# Designing a minibinder for a PaaI family thioesterase

A cysteine sits on a helix beside the open edge of a β-sheet in our target, a PaaI family thioesterase from Acidocella sp. A 69-residue minibinder is modelled across this site, pairing its first strand with the sheet edge and laying its two helices against the target's helices. All structures and binding outcomes here are computed predictions, and none comes from an experiment.

Target sequence: MSAIIDMPLEKFQTYFIESVPQYRALQLRAVARGAGYLAYDMPWAESLVGDPASGEVHECAITTLIDAVCATAIQTRLDRNFRTATLDLRVDFMRKSRAGRTISCEAEVLRLDADTAVVRAVAHEGEKADPLAISTGSFAIISLRKAAS

Starting binder: SDDDARVTIEIRALGKVYDPDAGDYFYLRAARVTRTYPDGSTTEDPDASDDLAALMFSDDPEVFERVLR

This is the structural model for those sequences.
Amino acid sequence: MSAIIDMPLEKFQTYFIESVPQYRALQLRAVARGAGYLAYDMPWAESLVGDPASGEVHECAITTLIDAVCATAIQTRLDRNFRTATLDLRVDFMRKSRAGRTISCEAEVLRLDADTAVVRAVAHEGEKADPLAISTGSFAIISLRKAAS
Amino acid sequence: SDDDARVTIEIRALGKVYDPDAGDYFYLRAARVTRTYPDGSTTEDPDASDDLAALMFSDDPEVFERVLR
């Protein structure tokens, strides 16, 4: 069974992003993977703007990006036949986003148990030392179909 | 002003629900948007909280476009 991090990035994009309507609407792009690590980009677009005067991206879009990266980062440590569910996610915004800037989110799995995982993430516009948002979350790991025999 | 507020967002599971049509469980989740101003006062924004839930928990593109506008 091939690890998810071994599939071509193009296939990863199809299976984990393009298949999910809200992630496709945010135009998310997978840019890096490792065991327990994932990075997505969210290019700036007018459709994502929460304040037309500033061009800043809606915090709800940024939060959805963070949740997506965190949840899917867990997948890089597991084989297929599971899904995840957010149990608790906290996002602290450090500053407003800037018009025209791609927002990047990197997530790292800090702890992986049999039925839960703890993940942290940073959203930034190219400089991790100047974060847009920081986040920590916990997620349930749910087997899709296990014979109850 | 609202421009000066720090924003905190929380997503939290309330419980899980069996969907007999899907033959599977999903988690009921709540979204909460909180603004903390320089004077230390904190307010929840229930409209922003509802918008966040709609974007994150819906798979309908028309809902996404409504929230993001």

Each step makes one or more substitutions in the reference, the best binder so far, and is compared with it.

## The sheet edge and its flank

Q: Step 1 makes D24E in the binder's second strand. What happens?

A: Predicted affinity is about the same. Aspartate and the longer glutamate both form a salt bridge with target Arg83, so either length seems to serve. The reference keeps Asp24.

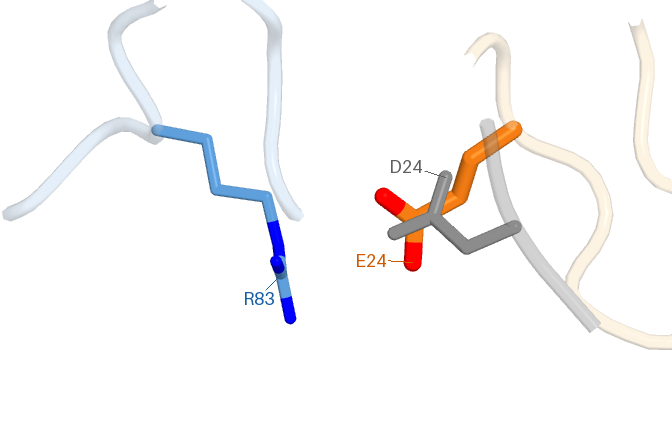
D24E beside target Arg83, with the old side chain in gray, the new one in orange and target residues in blue. Dashes in these pictures mark polar contacts in a single prediction; the text goes by what most predictions agree on, which may be fewer bonds.

Q: How does step 2 fare with Y27D in the second strand and V67F in the second helix?

A: Predicted affinity is lower, and neither is kept. Binder Tyr27 lies against target Ala85, Leu87, Ala140 and Ile142, a nonpolar patch where aspartate finds no lasting partner. Binder Phe67 reaches target His58 and Cys60, whereas valine only grazes the histidine. Uncovering the patch is a plausible cost, but the two effects cannot be separated.

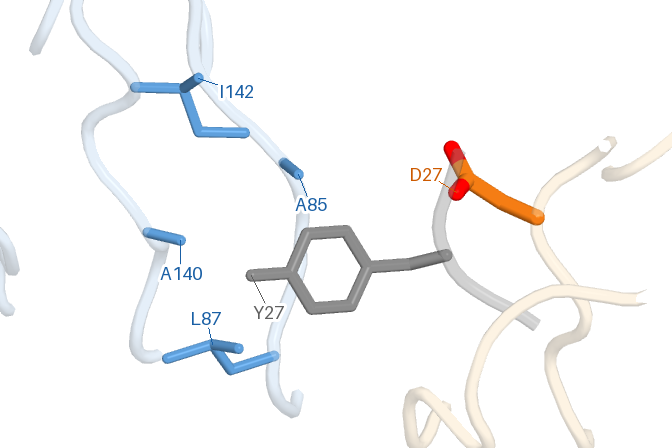
Y27D with target Ala85, Leu87, Ala140 and Ile142.

Q: What does Y27W do in step 3?

A: It lowers predicted affinity. Tryptophan still meets target Ala85 and Leu87 but loses Ala140 and Ile142, suggesting that shape matters here as well as aromatic character. Tyrosine stays.

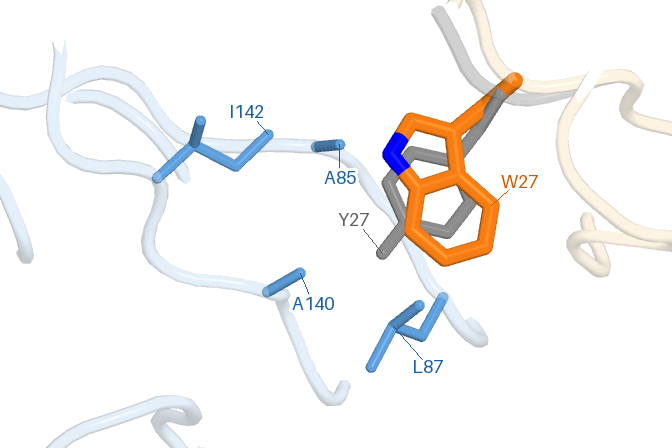
Y27W with target Ala85, Leu87, Ala140 and Ile142.

Q: Step 4 combines E10D in the first strand with Y27I. What follows?

A: Predicted affinity is much lower, and both are dropped. The shorter binder Asp10 loses glutamate's salt bridge to target Arg90, while binder Ile27 retains only Ala85 of the target patch. Either loss could contribute.

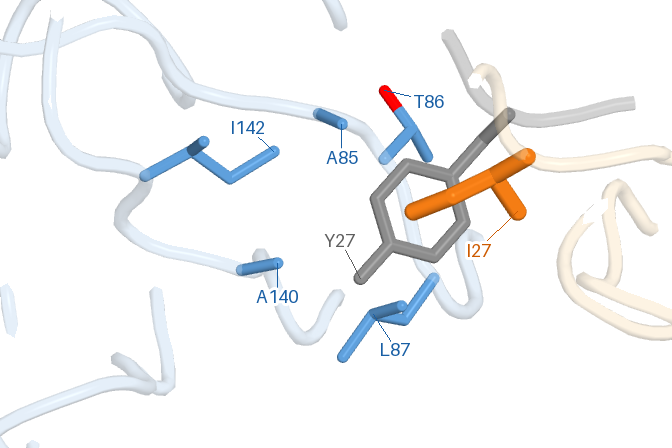
Y27I with target Ala85, Thr86, Leu87, Ala140 and Ile142.

Q: What comes of I11S, in the first strand, at step 5?

A: Predicted affinity falls sharply. Serine keeps the backbone hydrogen bond to target Leu89 but gives up isoleucine's side-chain contacts with Thr86 and Leu89. Strand pairing apparently needs nonpolar bulk alongside it, and binder Ile11 remains.

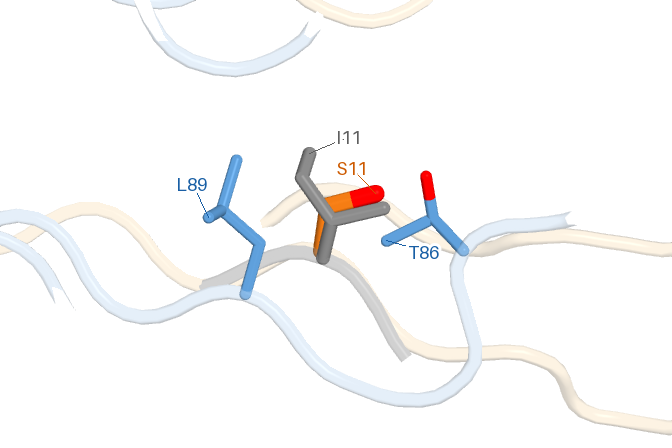
I11S with target Thr86 and Leu89.

Q: And Y27V in step 6?

A: Predicted affinity is lower. Like isoleucine, valine reaches only target Ala85. Every replacement tried covers less of the patch than tyrosine, which may explain the shared trend. The starting binder is still the reference.

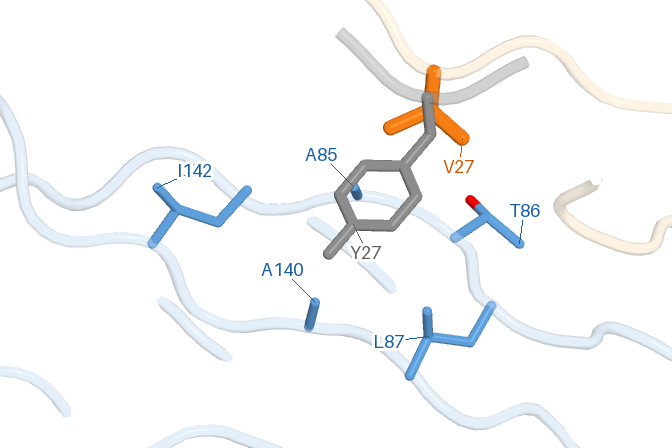
Y27V with target Ala85, Thr86, Leu87, Ala140 and Ile142.

## The helices around the cysteine

Q: Step 7 pairs A48M in the first helix with F64S in the second. What is the result?

A: Predicted affinity hardly moves, so the pair is not adopted. Binder Ala48 only brushes target Cys60, while methionine extends over His58, Glu59 and Cys60. Meanwhile, binder Phe64's contacts with target Pro21, Gln22 and Ala25 shrink to serine's faint touch on Gln22. A gain and a loss may be cancelling.

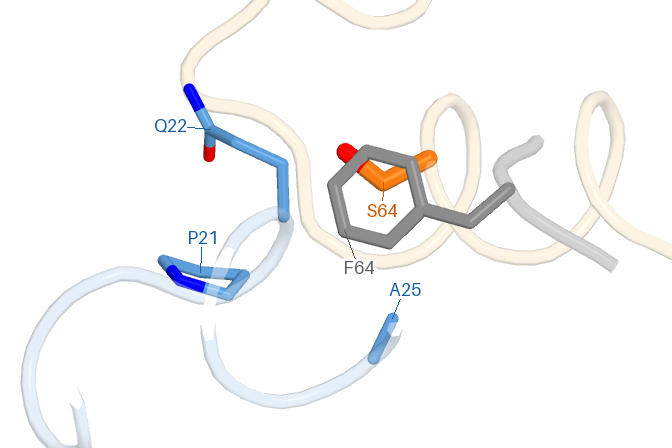
F64S with target Pro21, Gln22 and Ala25.

Q: What does A48M do alone in step 8?

A: It gives higher predicted affinity and enters the reference. The long, flexible methionine settles against target His58 and Cys60, probably filling space that alanine leaves open. This also implies that F64S offsets the benefit in step 7.

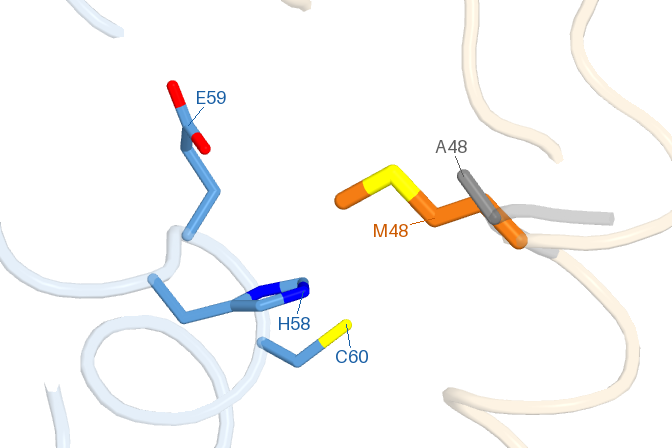
A48M with target His58, Glu59 and Cys60.

Q: How does step 9, V67I, compare?

A: Predicted affinity is essentially unchanged. Isoleucine, like valine, only skims target His58, so the extra carbon seems to add little. Binder Val67 stays.

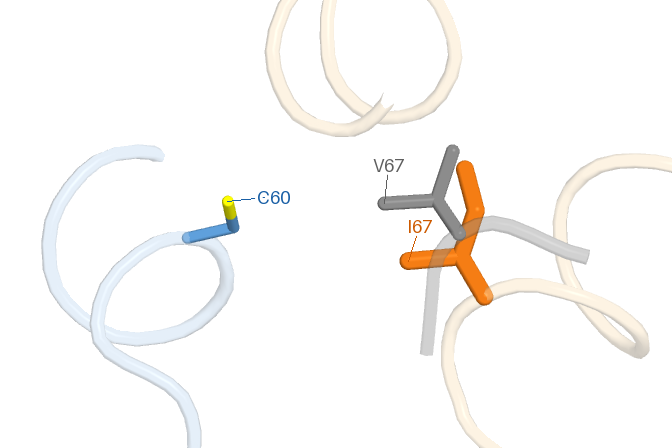
V67I near target Cys60.

## The strands and the neighbouring helix

Q: Step 10 makes D24E with binder Met48 now present. What happens?

A: Predicted affinity again holds level, and the salt bridge to target Arg83 persists. Several helix contacts shift elsewhere without a net effect. The substitution is not kept.

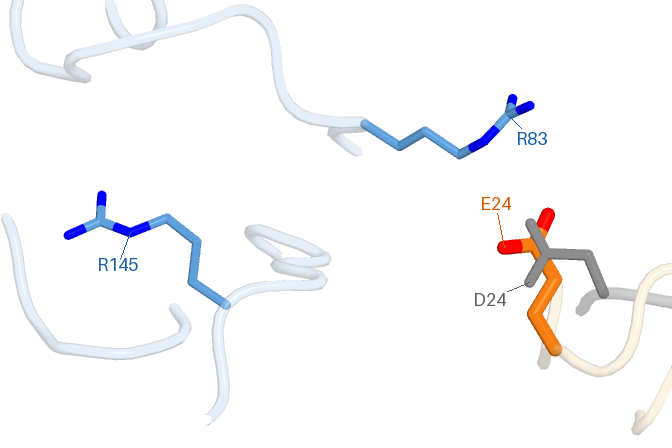
D24E with target Arg83 and Arg145.

Q: What is the effect of T8Q, in the first strand, at step 11?

A: There is little change in predicted affinity. Binder Thr8 rests against target Arg90 and hydrogen-bonds to Asp92, while glutamine only grazes that stretch. Those side-chain contacts appear dispensable, though the reference retains threonine.

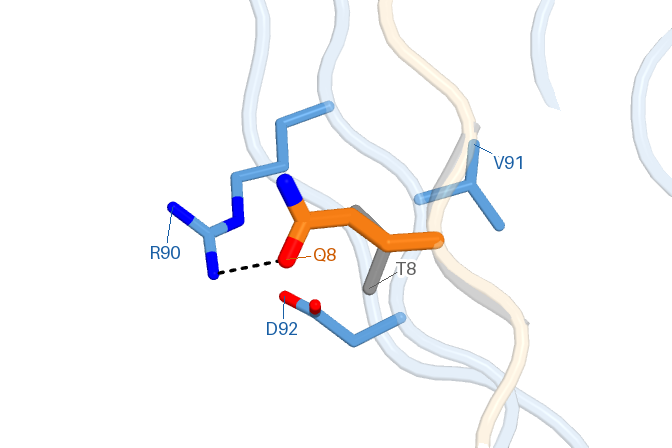
T8Q with target Arg90, Val91 and Asp92.

Q: Step 12 makes M56Q in the first helix. How does it fare?

A: Predicted affinity is far lower. Binder Met56 fits against target Thr64 and Asp67, and glutamine scarcely reaches either. Although similar in length, glutamine ends in an amide that is costly to bury without hydrogen bonds, which may explain the drop. Methionine stays.

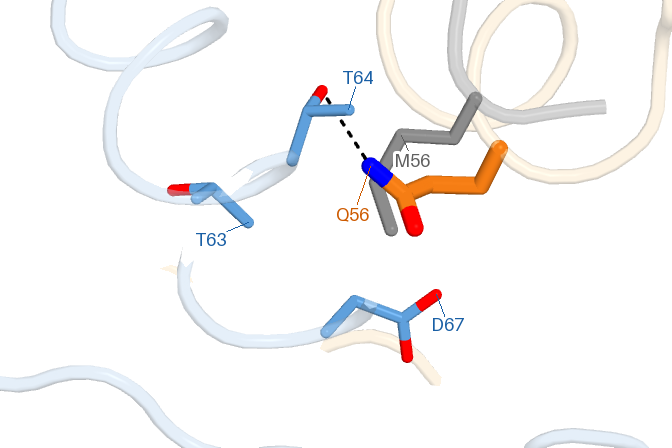
M56Q with target Thr63, Thr64 and Asp67.

Q: What about A13P, in the first strand, at step 13?

A: Predicted affinity is lower, so alanine stays. Proline still touches target Leu87, but alanine's backbone hydrogen bond to it disappears. Proline has no amide hydrogen to donate, so it likely cuts the strand pairing short.

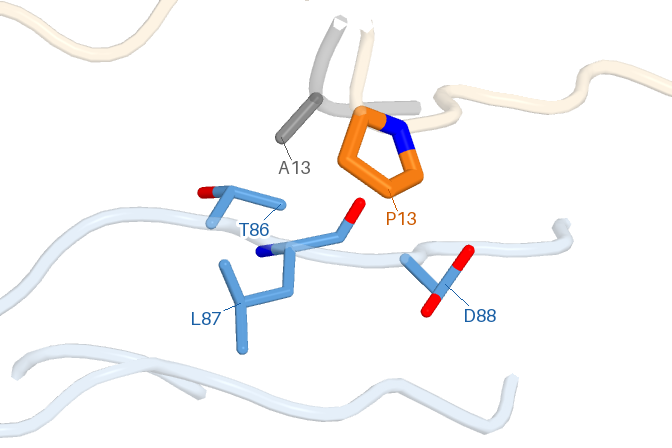
A13P with target Thr86, Leu87 and Asp88.

## Where sheet and helices meet

Q: Step 14 makes F26R and R29Y, both in the second strand. What results?

A: Predicted affinity is much higher, and both join the reference. Binder position 26 has no persistent target contact before or after. Binder Tyr29 keeps arginine's contact with target Thr86 and adds a hydrogen bond to its backbone.

Elsewhere, binder Met56 gains contact with target Thr86, and binder Leu55 forms a backbone hydrogen bond with target Gln22. Binder Tyr27 loses target Ala140 and Ile142, so those contacts are evidently not essential. Tyr29 offers the more direct explanation for the gain, but neither substitution is tried alone.

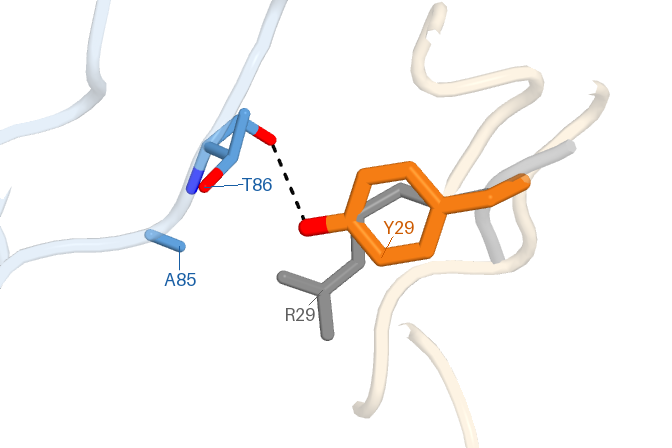
R29Y with target Ala85 and Thr86.

Q: How do I9W in the first strand and F64I fare in step 15?

A: Predicted affinity drops steeply, and neither is kept. Binder Trp9 preserves isoleucine's contacts with target Thr63, Val91 and Phe93, adds Cys60 and hydrogen-bonds to Glu59. Binder Ile64 touches target Pro21 and Gln22 but loses phenylalanine's reach to Ala25, Leu26 and Thr64. Crowding by tryptophan, loss of the phenylalanine ring, or both could be responsible.

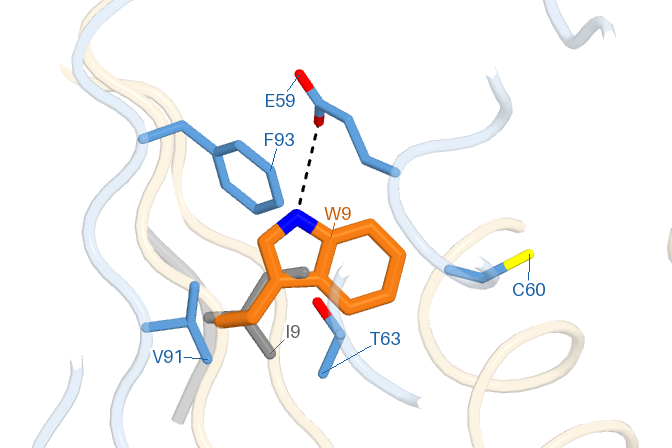
I9W with target Glu59, Cys60, Thr63, Val91 and Phe93.

Q: Step 16 combines V7E in the first strand with L55K in the first helix. What happens?

A: Predicted affinity is much lower, and the reference stands. Binder Glu7 retains valine's contacts with target Phe93 but brings a negative charge close to target Glu59. Binder Lys55 loses leucine's backbone hydrogen bond with target Gln22. Repulsion and a disturbed helix fit are both plausible causes.

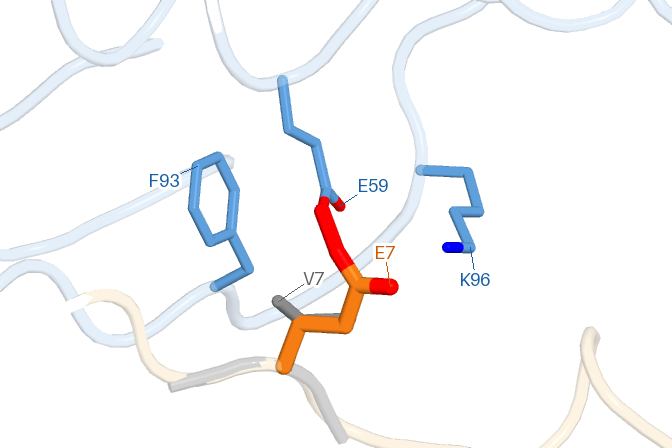
V7E with target Glu59, Phe93 and Lys96.

Q: What do E10K and I11R do together in step 17?

A: They lower predicted affinity greatly and are discarded. Binder Lys10 loses the salt bridge to target Arg90. Binder Arg11 gains a salt bridge to target Asp67 and a hydrogen bond to Thr86, but forfeits isoleucine's backbone bond and side-chain contact with Leu89. The new polar links apparently cannot repay the combined losses.

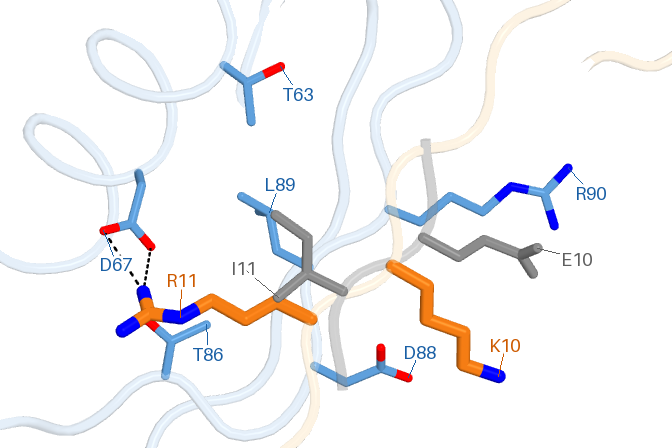
I11R and E10K with target Thr63, Asp67, Thr86, Asp88, Leu89 and Arg90.

Q: Step 18 makes D21A in a loop and L52V in the first helix. What is the outcome?

A: Predicted affinity stays about level, and neither is carried forward. Binder position 21 stays clear of the target. Valine at 52 gives up leucine's contact with target Thr63 and only brushes Cys60, while binder Leu55 moves against that cysteine and may compensate.

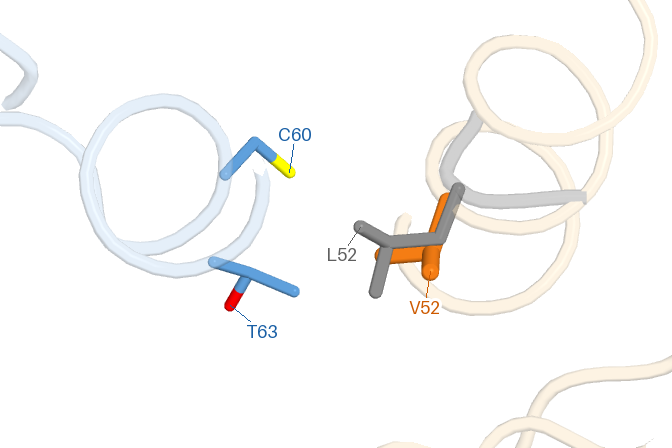
L52V with target Cys60 and Thr63.

## The whole interface

The best design is the reference from step 14, carrying F26R, R29Y and A48M. Its predicted affinity is much higher than the starting binder's, and its interface is modelled with confidence.

Final binder: SDDDARVTIEIRALGKVYDPDAGDYRYLYAARVTRTYPDGSTTEDPDMSDDLAALMFSDDPEVFERVLR

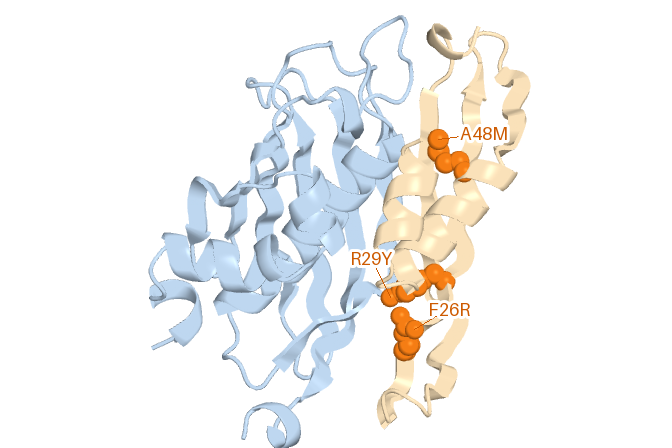
The final complex, with the target in pale blue, the binder in pale orange and side chains that differ from the start as orange spheres.

The predictions favor an unbroken strand pairing, with binder Val7, Ile9, Ile11 and Ala13 bonded to the backbones of target Phe93, Val91, Leu89 and Leu87. Along this strand they prefer nonpolar bulk at binder position 11 and, less certainly, a glutamate at 10 that reaches target Arg90. On the binder's second strand, they favor tyrosine at 27 over target Ala85 and Leu87, and tyrosine at 29 by target Thr86, the latter seen only together with Arg26.

In the binder's helices, the predictions favor methionine at 48 against target Cys60, methionine at 56 near target Asp67 and Thr86, and probably phenylalanine at 64 across target Gln22, Ala25 and Leu26. Binder positions 8, 24 and 67 tolerate the modest changes tried singly.

They disfavor proline at binder position 13, serine at 11, glutamine at 56 and every replacement tried for Tyr27. Paired substitutions also caution against an acid near target Glu59, new positive charges at binder positions 10, 11 and 55, and a bulky ring at 9.